Side-chain replacements in an antibody Fv against a Burkholderiaceae monooxygenase

The target was antibiotic biosynthesis monooxygenase (modular protein) from Burkholderiaceae.

Target sequence: MRGIVAKIKVKEGREAEFEVLANGLVTESRREAGCLSYDLWRSDEAREYVFIERYGDEAAAQAHVKSDHYRRIGRQMGALMDGVPTVFRLALLESDAGVATADQVHVSDGYNDSARAMLVARWLNHFGVDDARRLDLGTLGAIQQYVENGVPPPERAA

Starting Fv, with heavy and light chains each numbered sequentially: VH: QVQLVQSGAEVKKPGASVKVSCKAFGYNFTYDYIHWVRQAPGQGLEWVGWINLAYGTTKYAQKFQGRVTMTRDTSISTAYMELSRLRSDDTAVYYCAREAEPNFFWWLDVWGQGTMVTVSS VL: DIQMTQSPSSVSASVGDRVTIACRASQDISSYLNWYQQRPGKAPQLLIYAADKLQSGVPSRFSGSGSGTDFTLTINSLQPEDFATYYCQQDYTLTATFGGGTKLEIK

Predicted complex (target, then binder):
């Protein structure tokens, strides 16, 4: 799992214009198959915004930064930035506790730990969270049941 | 080692077409944008266009619109540029270059060695 | 389209000199400016991205500055290998427009 945190300062008086473009980028990025979550936050610092992004793997993060919407909208946003953004590229530090090995997991044809992880990621993205522990107990139970049965979240409107 | 290796030099007559290839080595040729940039003898760099390797979408400089076609074959990690209705002022070295992006900024980080195209009567 | 104007078109200098090269964009391009070095018979190589960020492996005698429309490449204490042609390039749009180049020659 890969994370990106991008902190952006915006030129004075350009905040509303930046927010329109940045929300457009959020909308398009959330449609990417490998995007687990993509959220825009306003900082408590003036004219400062933070993107918090999660991707299933490195290939998904690469697909995002190479996408048409990122290249196009990102340049328009860049013109409104006050300086260059601060970007952190993150890898999730995962515990091995409770993780079954391939020898201990029985899955139907074409289903495996990578597919399950992607399905969990897609459901977390559907609910706008980056960690299942941030969901209420009822929602978490529903997601666990969907993942066990191989059920993906509904497609977002085109 | 990431490398772009281009096809060899070409000599063409006015009115002909030329197709230059650009083969990638040492990385996955899946999502990148490949730019084509030319340089006439003793002159500066001139952007021709780009192709998205994943979807085959393109953008061309207006000067070349209608005369240039960029394609790719991902099975052999190769991008192509074809320029038609050649004129003597199309004589140039043609470079392919990979687009890089880390933090909302873009540049051309890996360049091919160049392909000399000579158009003469 | 965005026009990129470099000045001077050429400059003569000696080893050890300080040289500045200017690049002007026809419109505000924020910090979306790259500088490339091209040695004779070779492909261009990136020196500076985002107006002032030095590419990995580029000597610290190179520096960039500017934002908006006016940009400068500075080379402190010229070395023999620095005699080459230098190009600015905007990446503000999806069209990678280059400046006309500045040839740096040994005096």
């Amino acid at each position: 799992m890969r994370g990106i945190v991008a902190k952006i300062k915006v030129k004075e008086g350009r905040e509303a214009e930046f927010e329109v473009l940045a929300n457009g980028l959020v909308t398009e990025s959330r449609r990417e198959a490998g995007c687990l979550s993509y959220d825009l936050w306003r900082s408590d610092e003036a004219r400062e915004y933070v993107f918090i992004e999660r991707y299933g793997d490195e290939a998904a993060a690469q697909a995002h930064v190479k996408s048409d919407h990122y290249r196009r909208i990102g340049r328009q946003m860049g013109a409104l930035m006050d300086g260059v953004p601060t970007v952190f590229r993150l890898a999730l530090l995962e515990s091995d506790a409770g993780v079954a090995t391939a020898d201990q997991v029985h899955v139907s044809d074409g289903y495996n730990d990578s597919a399950r992880a992607m399905l969990v990621a897609r459901w977390l993205n559907h609910f706008g969270v980056d960690d299942a522990r941030r969901l209420d107990l009822g929602t978490l139970g529903a997601i666990q049941q969907y993942v066990e049965n191989g059920v993906p979240p509904p497609e977002r409107a085109a | 080692q990431v490398q772009l290796v281009q096809s060899g030099a070409e000599v063409k007559k006015p009115g002909a077409s030329v197709k230059v290839s650009c083969k990638a080595f040492g990385y996955n040729f899946t999502y990148d944008y490949i730019h084509w940039v030319r340089q006439a003898p003793g002159q500066g760099l001139e952007w021709v266009g780009w192709i998205n390797l994943a979807y085959g979408t393109t953008k061309y400089a207006q000067k070349f619109q209608g005369r240039v076609t960029m394609t790719r074959d991902t099975s052999i990690s190769t991008a192509y540029m074809e320029l038609s209705r050649l004129r003597s002022d199309d004589t140039a070295v043609y470079y392919c270059a990979r687009e890089a992006e880390p933090n909302f900024f873009w540049w051309l980080d890996v360049w091919g060695q160049g392909t000399m195209v000579t158009v003469s009567s | 389209d965005i026009q990129m104007t470099q000045s001077p078109s050429s400059v003569s200098a000696s080893v050890g000199d300080r040289v500045t090269i200017a690049c002007r964009a026809s419109q505000d391009i924020s910090s979306y400016l790259n500088w490339y070095q091209q040695r004779p018979g070779k492909a261009p190589q990136l020196l500076i991205y985002a107006a002032d960020k030095l590419q990995s492996g580029v000597p610290s005698r190179f520096s960039g500055s500017g934002s908006g429309t006016d940009f400068t490449l500075t080379i402190n204490s010229l070395q023999p290998e620095d005699f080459a042609t230098y190009y600015c390039q905007q990446d503000y749009t999806l069209t990678a427009t280059f400046g006309g180049g500045t040839k740096l020659e040994i005096k």

Nothing was measured in a laboratory; every structure and every effect came from computational prediction.

Variant 1. The replacement under evaluation was heavy F104Y, and it gave a far tighter predicted binder than the starting design. In CDR-H3, heavy Phe104 had rested against the target's Ile8, Tyr70, Gly74, Met77, Met81 and Pro85, a largely nonpolar pocket suited to an aromatic ring. Tyrosine kept that ring and the same neighbours while adding a hydroxyl, so the contacts alone did not explain the gain. This variant became the template, the design on which further replacements were made and against which they were judged.

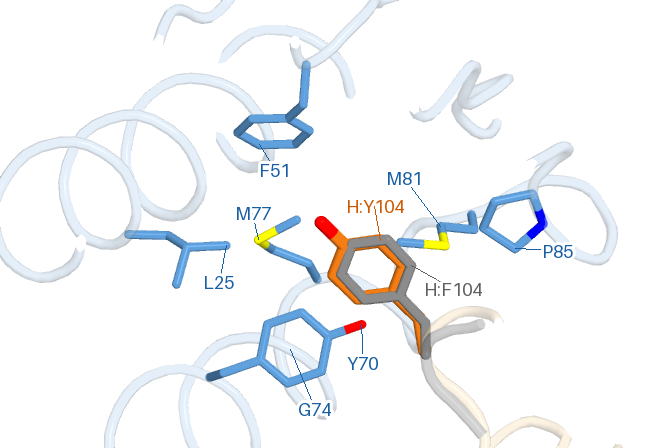
Heavy F104Y, with the old side chain in gray, the new one in orange, and target residues including Tyr70, Met77, Met81 and Pro85 in blue. Each close-up shows one of several predicted models, with close polar atoms joined by dashes; only those that persist from model to model count as bonds in the text.

Variant 2. Of the two, the template and the heavy Y104T variant, the better predicted binder was the template, by a wide margin. Heavy Tyr104 had occupied the target's nonpolar pocket, whereas with threonine the antibody could not be placed reliably. A short, branched side chain probably could not reach the surfaces that the ring had covered.

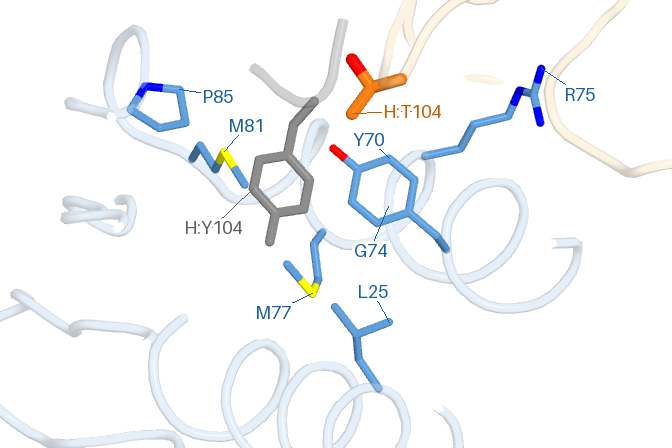
Heavy Y104T among target residues including Tyr70, Gly74, Met77 and Met81.

Variant 3. Put simply, light D91S was predicted to make the antibody stick far less tightly than the template. In CDR-L3, light Asp91 had held the target's Arg75 through both a backbone hydrogen bond and a salt bridge. Serine kept the hydrogen bond but had no charge to offer. Elsewhere, light Ser30 gained a hydrogen bond to the backbone of target Gly78, while heavy Asp32 lost its salt bridge to target Lys66. The missing charge pairs likely outweighed the new bond.

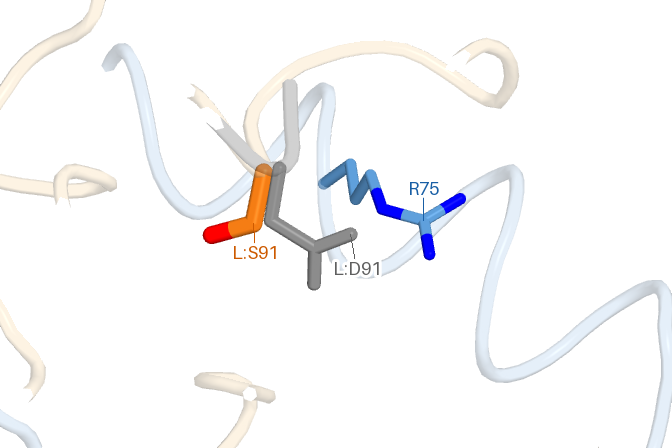
Light D91S beside the target's Arg75.

Variant 4. Following heavy Y33Q, the antibody was expected to bind less tightly than the template. Heavy Tyr33, in CDR-H1, had lain against the target's Lys66 and Arg71, hydrogen bonding to the lysine's backbone and to the arginine. Glutamine only grazed them. Heavy Tyr31 also lost contact with target Ala63 and Lys66, and heavy Asp32 lost its salt bridge, suggesting that the rigid ring had helped seat this whole stretch of the loop.

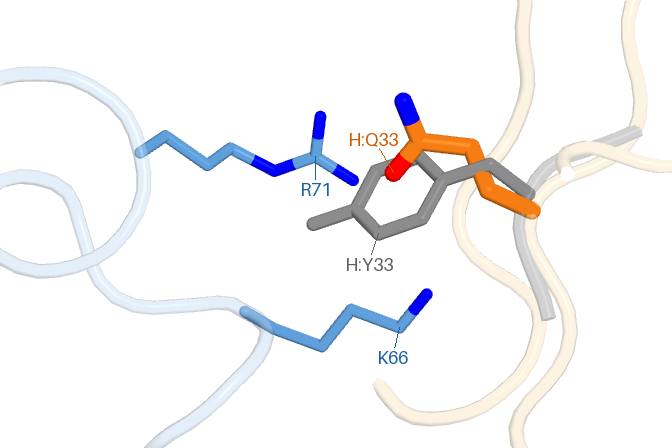
Heavy Y33Q with the target's Lys66 and Arg71, the old binder laid onto the new pose.

Variant 5. Assessment of heavy E101R + F105D placed its predicted binding far below the template's. In CDR-H3, heavy Glu101 had touched and hydrogen bonded to target Tyr70, while heavy Phe105 had covered target Val84 and Pro85. No trustworthy arrangement of the complex emerged for the variant. Reversing one charge and putting another against a nonpolar patch could each have done harm, but their effects could not be separated.

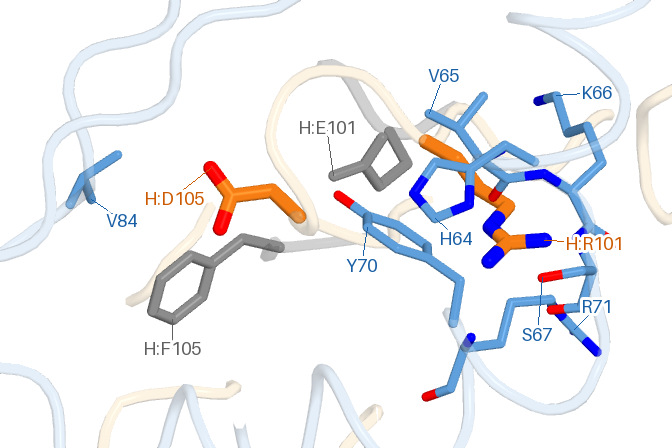
Heavy E101R + F105D laid onto the earlier design's pose, with target residues including Val65, Lys66, Tyr70 and Val84.

Variant 6. The outcome of heavy E101R + P102N for engagement of the target was a large predicted loss. In the template, heavy Glu101 had bonded to target Tyr70, and neighbouring heavy Pro102 had made a backbone hydrogen bond to target Arg89. The variant's position on the target was uncertain. The arginine shared with the previous variant was a plausible culprit, though it was never tried alone, and removing proline might also have loosened CDR-H3.

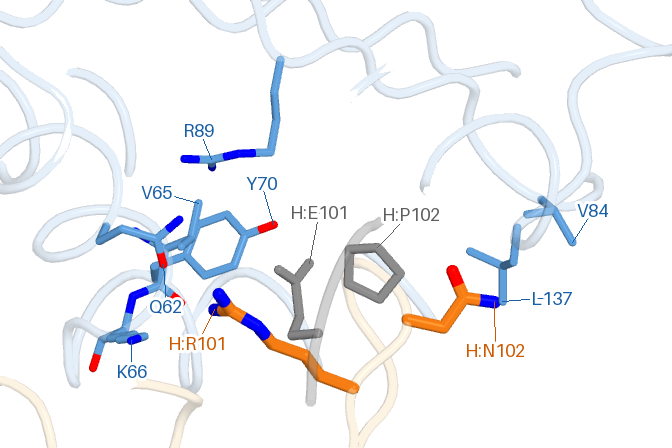
Heavy E101R + P102N near target residues including Gln62, Val65, Tyr70 and Arg89.

Variant 7. It was light Y92I that came under evaluation, and the resulting antibody was predicted to bind about as tightly as the template. Light Tyr92, in CDR-L3, had only brushed the target's Arg75 and Ala79, and isoleucine did likewise. Apparently neither the aromatic ring nor its hydroxyl was essential when another bulky side chain stood in. The template kept its tyrosine.

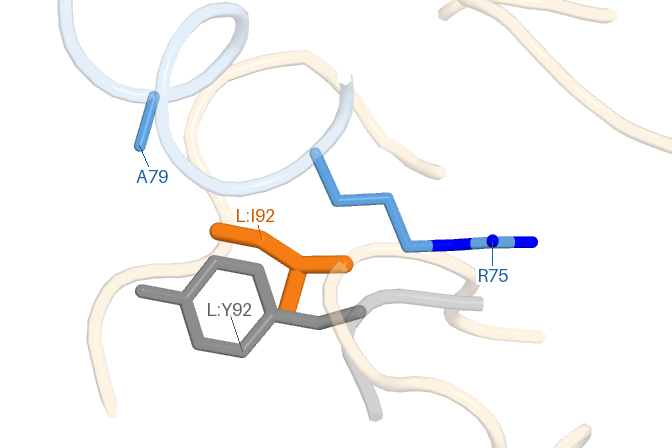
Light Y92I next to the target's Arg75 and Ala79.

Variant 8. Between the template and the heavy Y104W variant, the predictions strongly preferred the template. Tryptophan retained all of tyrosine's neighbours in the pocket and reached target Leu25 as well, so lost contacts could not account for the result. The larger double ring may have fitted awkwardly, a reminder that touching more of a target need not mean fitting it better.

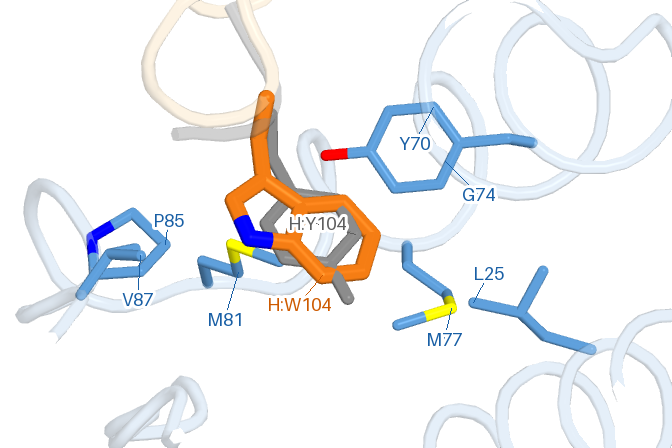
Heavy Y104W surrounded by target residues including Leu25, Tyr70, Met77 and Met81.

Variant 9. In plain terms, light Y92G made the modelled antibody hold the target far less tightly than the template did. Tyrosine's glancing contacts with target Arg75 and Ala79 gave way to nothing persistent. Heavy Tyr33 traded its hydrogen bond to target Arg71 for one to Asp68, and heavy Glu99 lost its backbone hydrogen bond to target Lys66. Light Leu94 came away from target Arg75, although light Thr93 gained a backbone hydrogen bond to it. Since isoleucine had been tolerated, glycine's flexibility and lack of bulk probably unsettled CDR-L3 and shifted the wider interface.

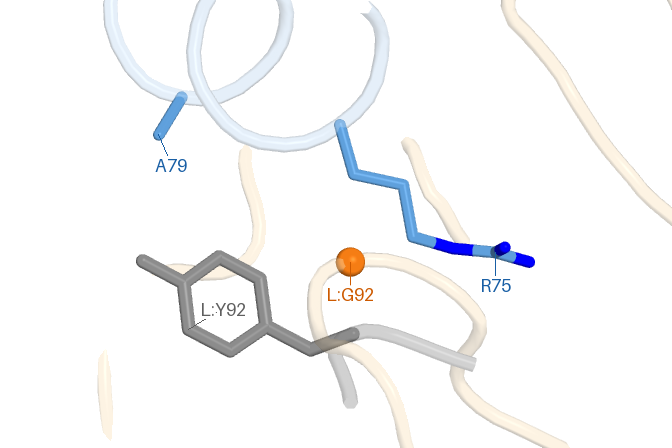
Light Y92G with the target's Arg75 and Ala79.

Variant 10. After heavy N103R, computed binding was much weaker than the template's. Heavy Asn103, in CDR-H3, had nestled against the target's Val84 and Val87, but with arginine no dependable binding position was found. A long, charged side chain was plausibly hard to accommodate against these valines, immediately beside heavy Tyr104.

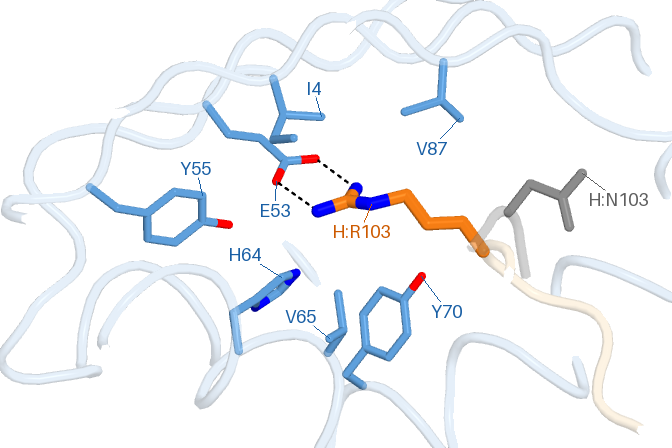
Heavy N103R amid target residues including Glu53, Val65, Tyr70 and Val87.

Variant 11. Evaluation of heavy D32W ranked it far below the template in predicted binding. Heavy Asp32, in CDR-H1, had formed a salt bridge with target Lys66. Tryptophan lay against that lysine but could not balance its charge, and the lysine also lost its contact with heavy Tyr31 and its backbone hydrogen bond with heavy Glu99. Bulk seemed a poor substitute for a compact acidic partner.

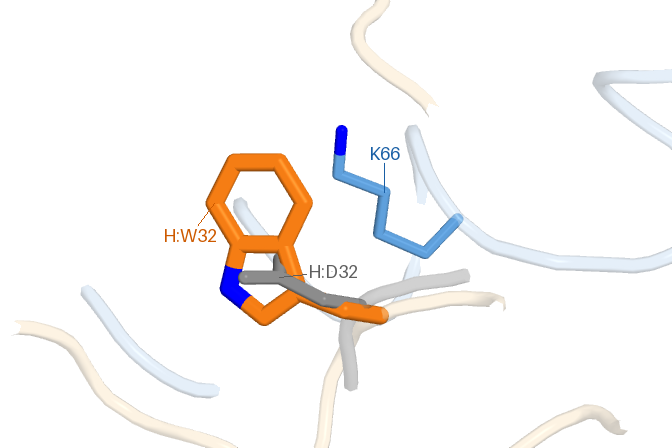
Heavy D32W beside the target's Lys66.

Variant 12. The effect of heavy Y104H on predicted engagement was a steep drop from the template. Tyrosine had sat among the target's Ile8, Met77, Met81 and their neighbours, while histidine left the complex without a reliable model. Its ring is smaller and more polar, which suggested that this pocket needed the proper size and hydrophobic surface as well as aromaticity.

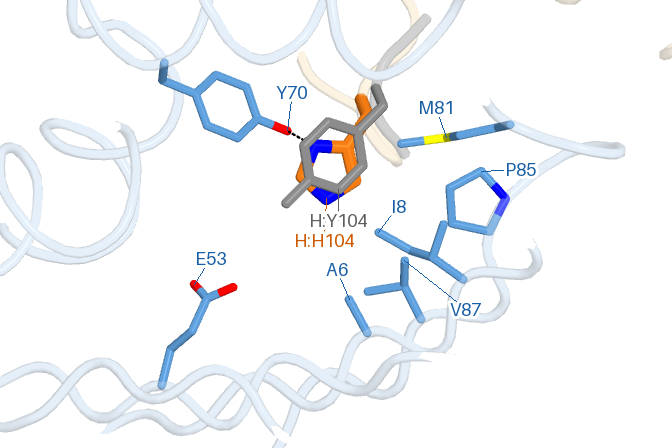
Heavy Y104H with target residues including Ile8, Tyr70, Met81 and Pro85.

Variant 13. The pair under evaluation was heavy Y55K + light Y92F, and it yielded a tighter predicted binder than the template. In CDR-H2, heavy Tyr55 had made no lasting contact, whereas lysine just reached the target's oppositely charged Asp68. Light Phe92 settled against target Ala79, which tyrosine had only skimmed, and heavy Tyr33 gained a hydrogen bond to target Asp68. Charge attraction and closer nonpolar contact may both have helped, but neither replacement was tried alone. Both were carried into the new template.

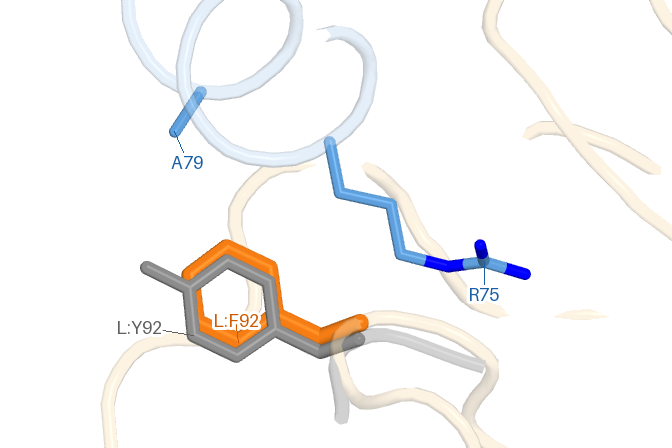
Light Y92F alongside the target's Arg75 and Ala79.

Variant 14. Of the template and the light D52S variant, the better predicted binder was the variant. Neither aspartate nor serine at this CDR-L2 position touched the target consistently, and the only contact change was that heavy Tyr31 left target Ala63. The contacts therefore did not explain the gain, although removing a negative charge might have acted indirectly. The replacement was kept.

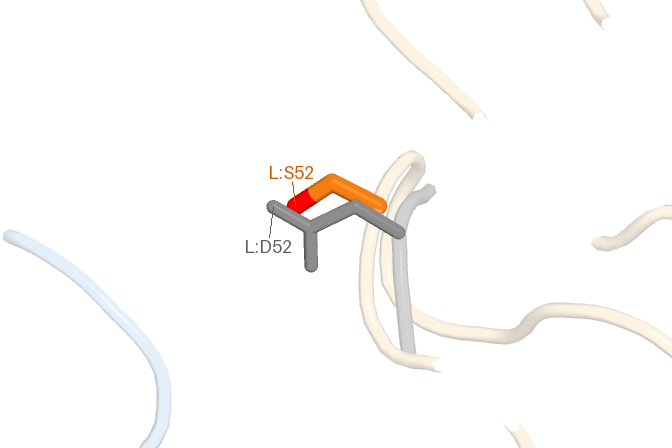
Light D52S, with no target residue near enough to be drawn.

The best design overall was variant 14, carrying heavy Y55K + F104Y and light D52S + Y92F. Its predicted binding was far better than the starting design's, and its interface was modelled with confidence.

Final sequence: VH: QVQLVQSGAEVKKPGASVKVSCKAFGYNFTYDYIHWVRQAPGQGLEWVGWINLAKGTTKYAQKFQGRVTMTRDTSISTAYMELSRLRSDDTAVYYCAREAEPNYFWWLDVWGQGTMVTVSS VL: DIQMTQSPSSVSASVGDRVTIACRASQDISSYLNWYQQRPGKAPQLLIYAASKLQSGVPSRFSGSGSGTDFTLTINSLQPEDFATYYCQQDFTLTATFGGGTKLEIK

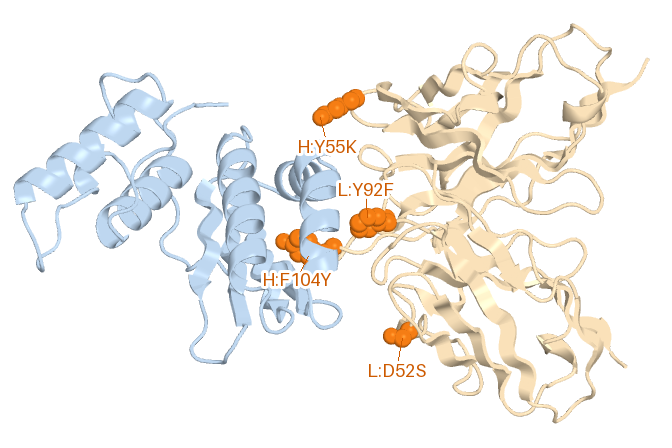
The whole final complex, with the target in pale blue, the binder in pale orange, and side chains that differ from the start as orange spheres.

Taken together, the predictions favored an aromatic core in CDR-H3. Tyrosine was clearly the best residue tried at heavy position 104, in the pocket lined by the target's Ile8, Tyr70, Gly74, Met77, Met81 and Pro85. Beside it, heavy Phe105 covered target Val84 and Pro85, and heavy Trp106, which was never varied, lay along the target helix from Tyr70 to Arg75.

Around that core, they favored acidic side chains facing the target's basic ones, most clearly heavy Asp32 opposite Lys66 and light Asp91 opposite Arg75. The final model also paired heavy Glu99 with target Arg71, heavy Glu101 with target Arg89, and heavy Lys55 with target Asp68, though none of these was tested in isolation. Tyrosine was preferred at heavy position 33, a bulky side chain at light position 92, and serine over aspartate at light position 52.

The changes to avoid, according to the predictions, were threonine, histidine or tryptophan at heavy position 104, glutamine at heavy position 33, glycine at light position 92, and loss of the acids facing target Lys66 and Arg75. New or reversed charges in CDR-H3, at heavy positions 101, 103 and 105, also appeared only in variants predicted to bind far more weakly.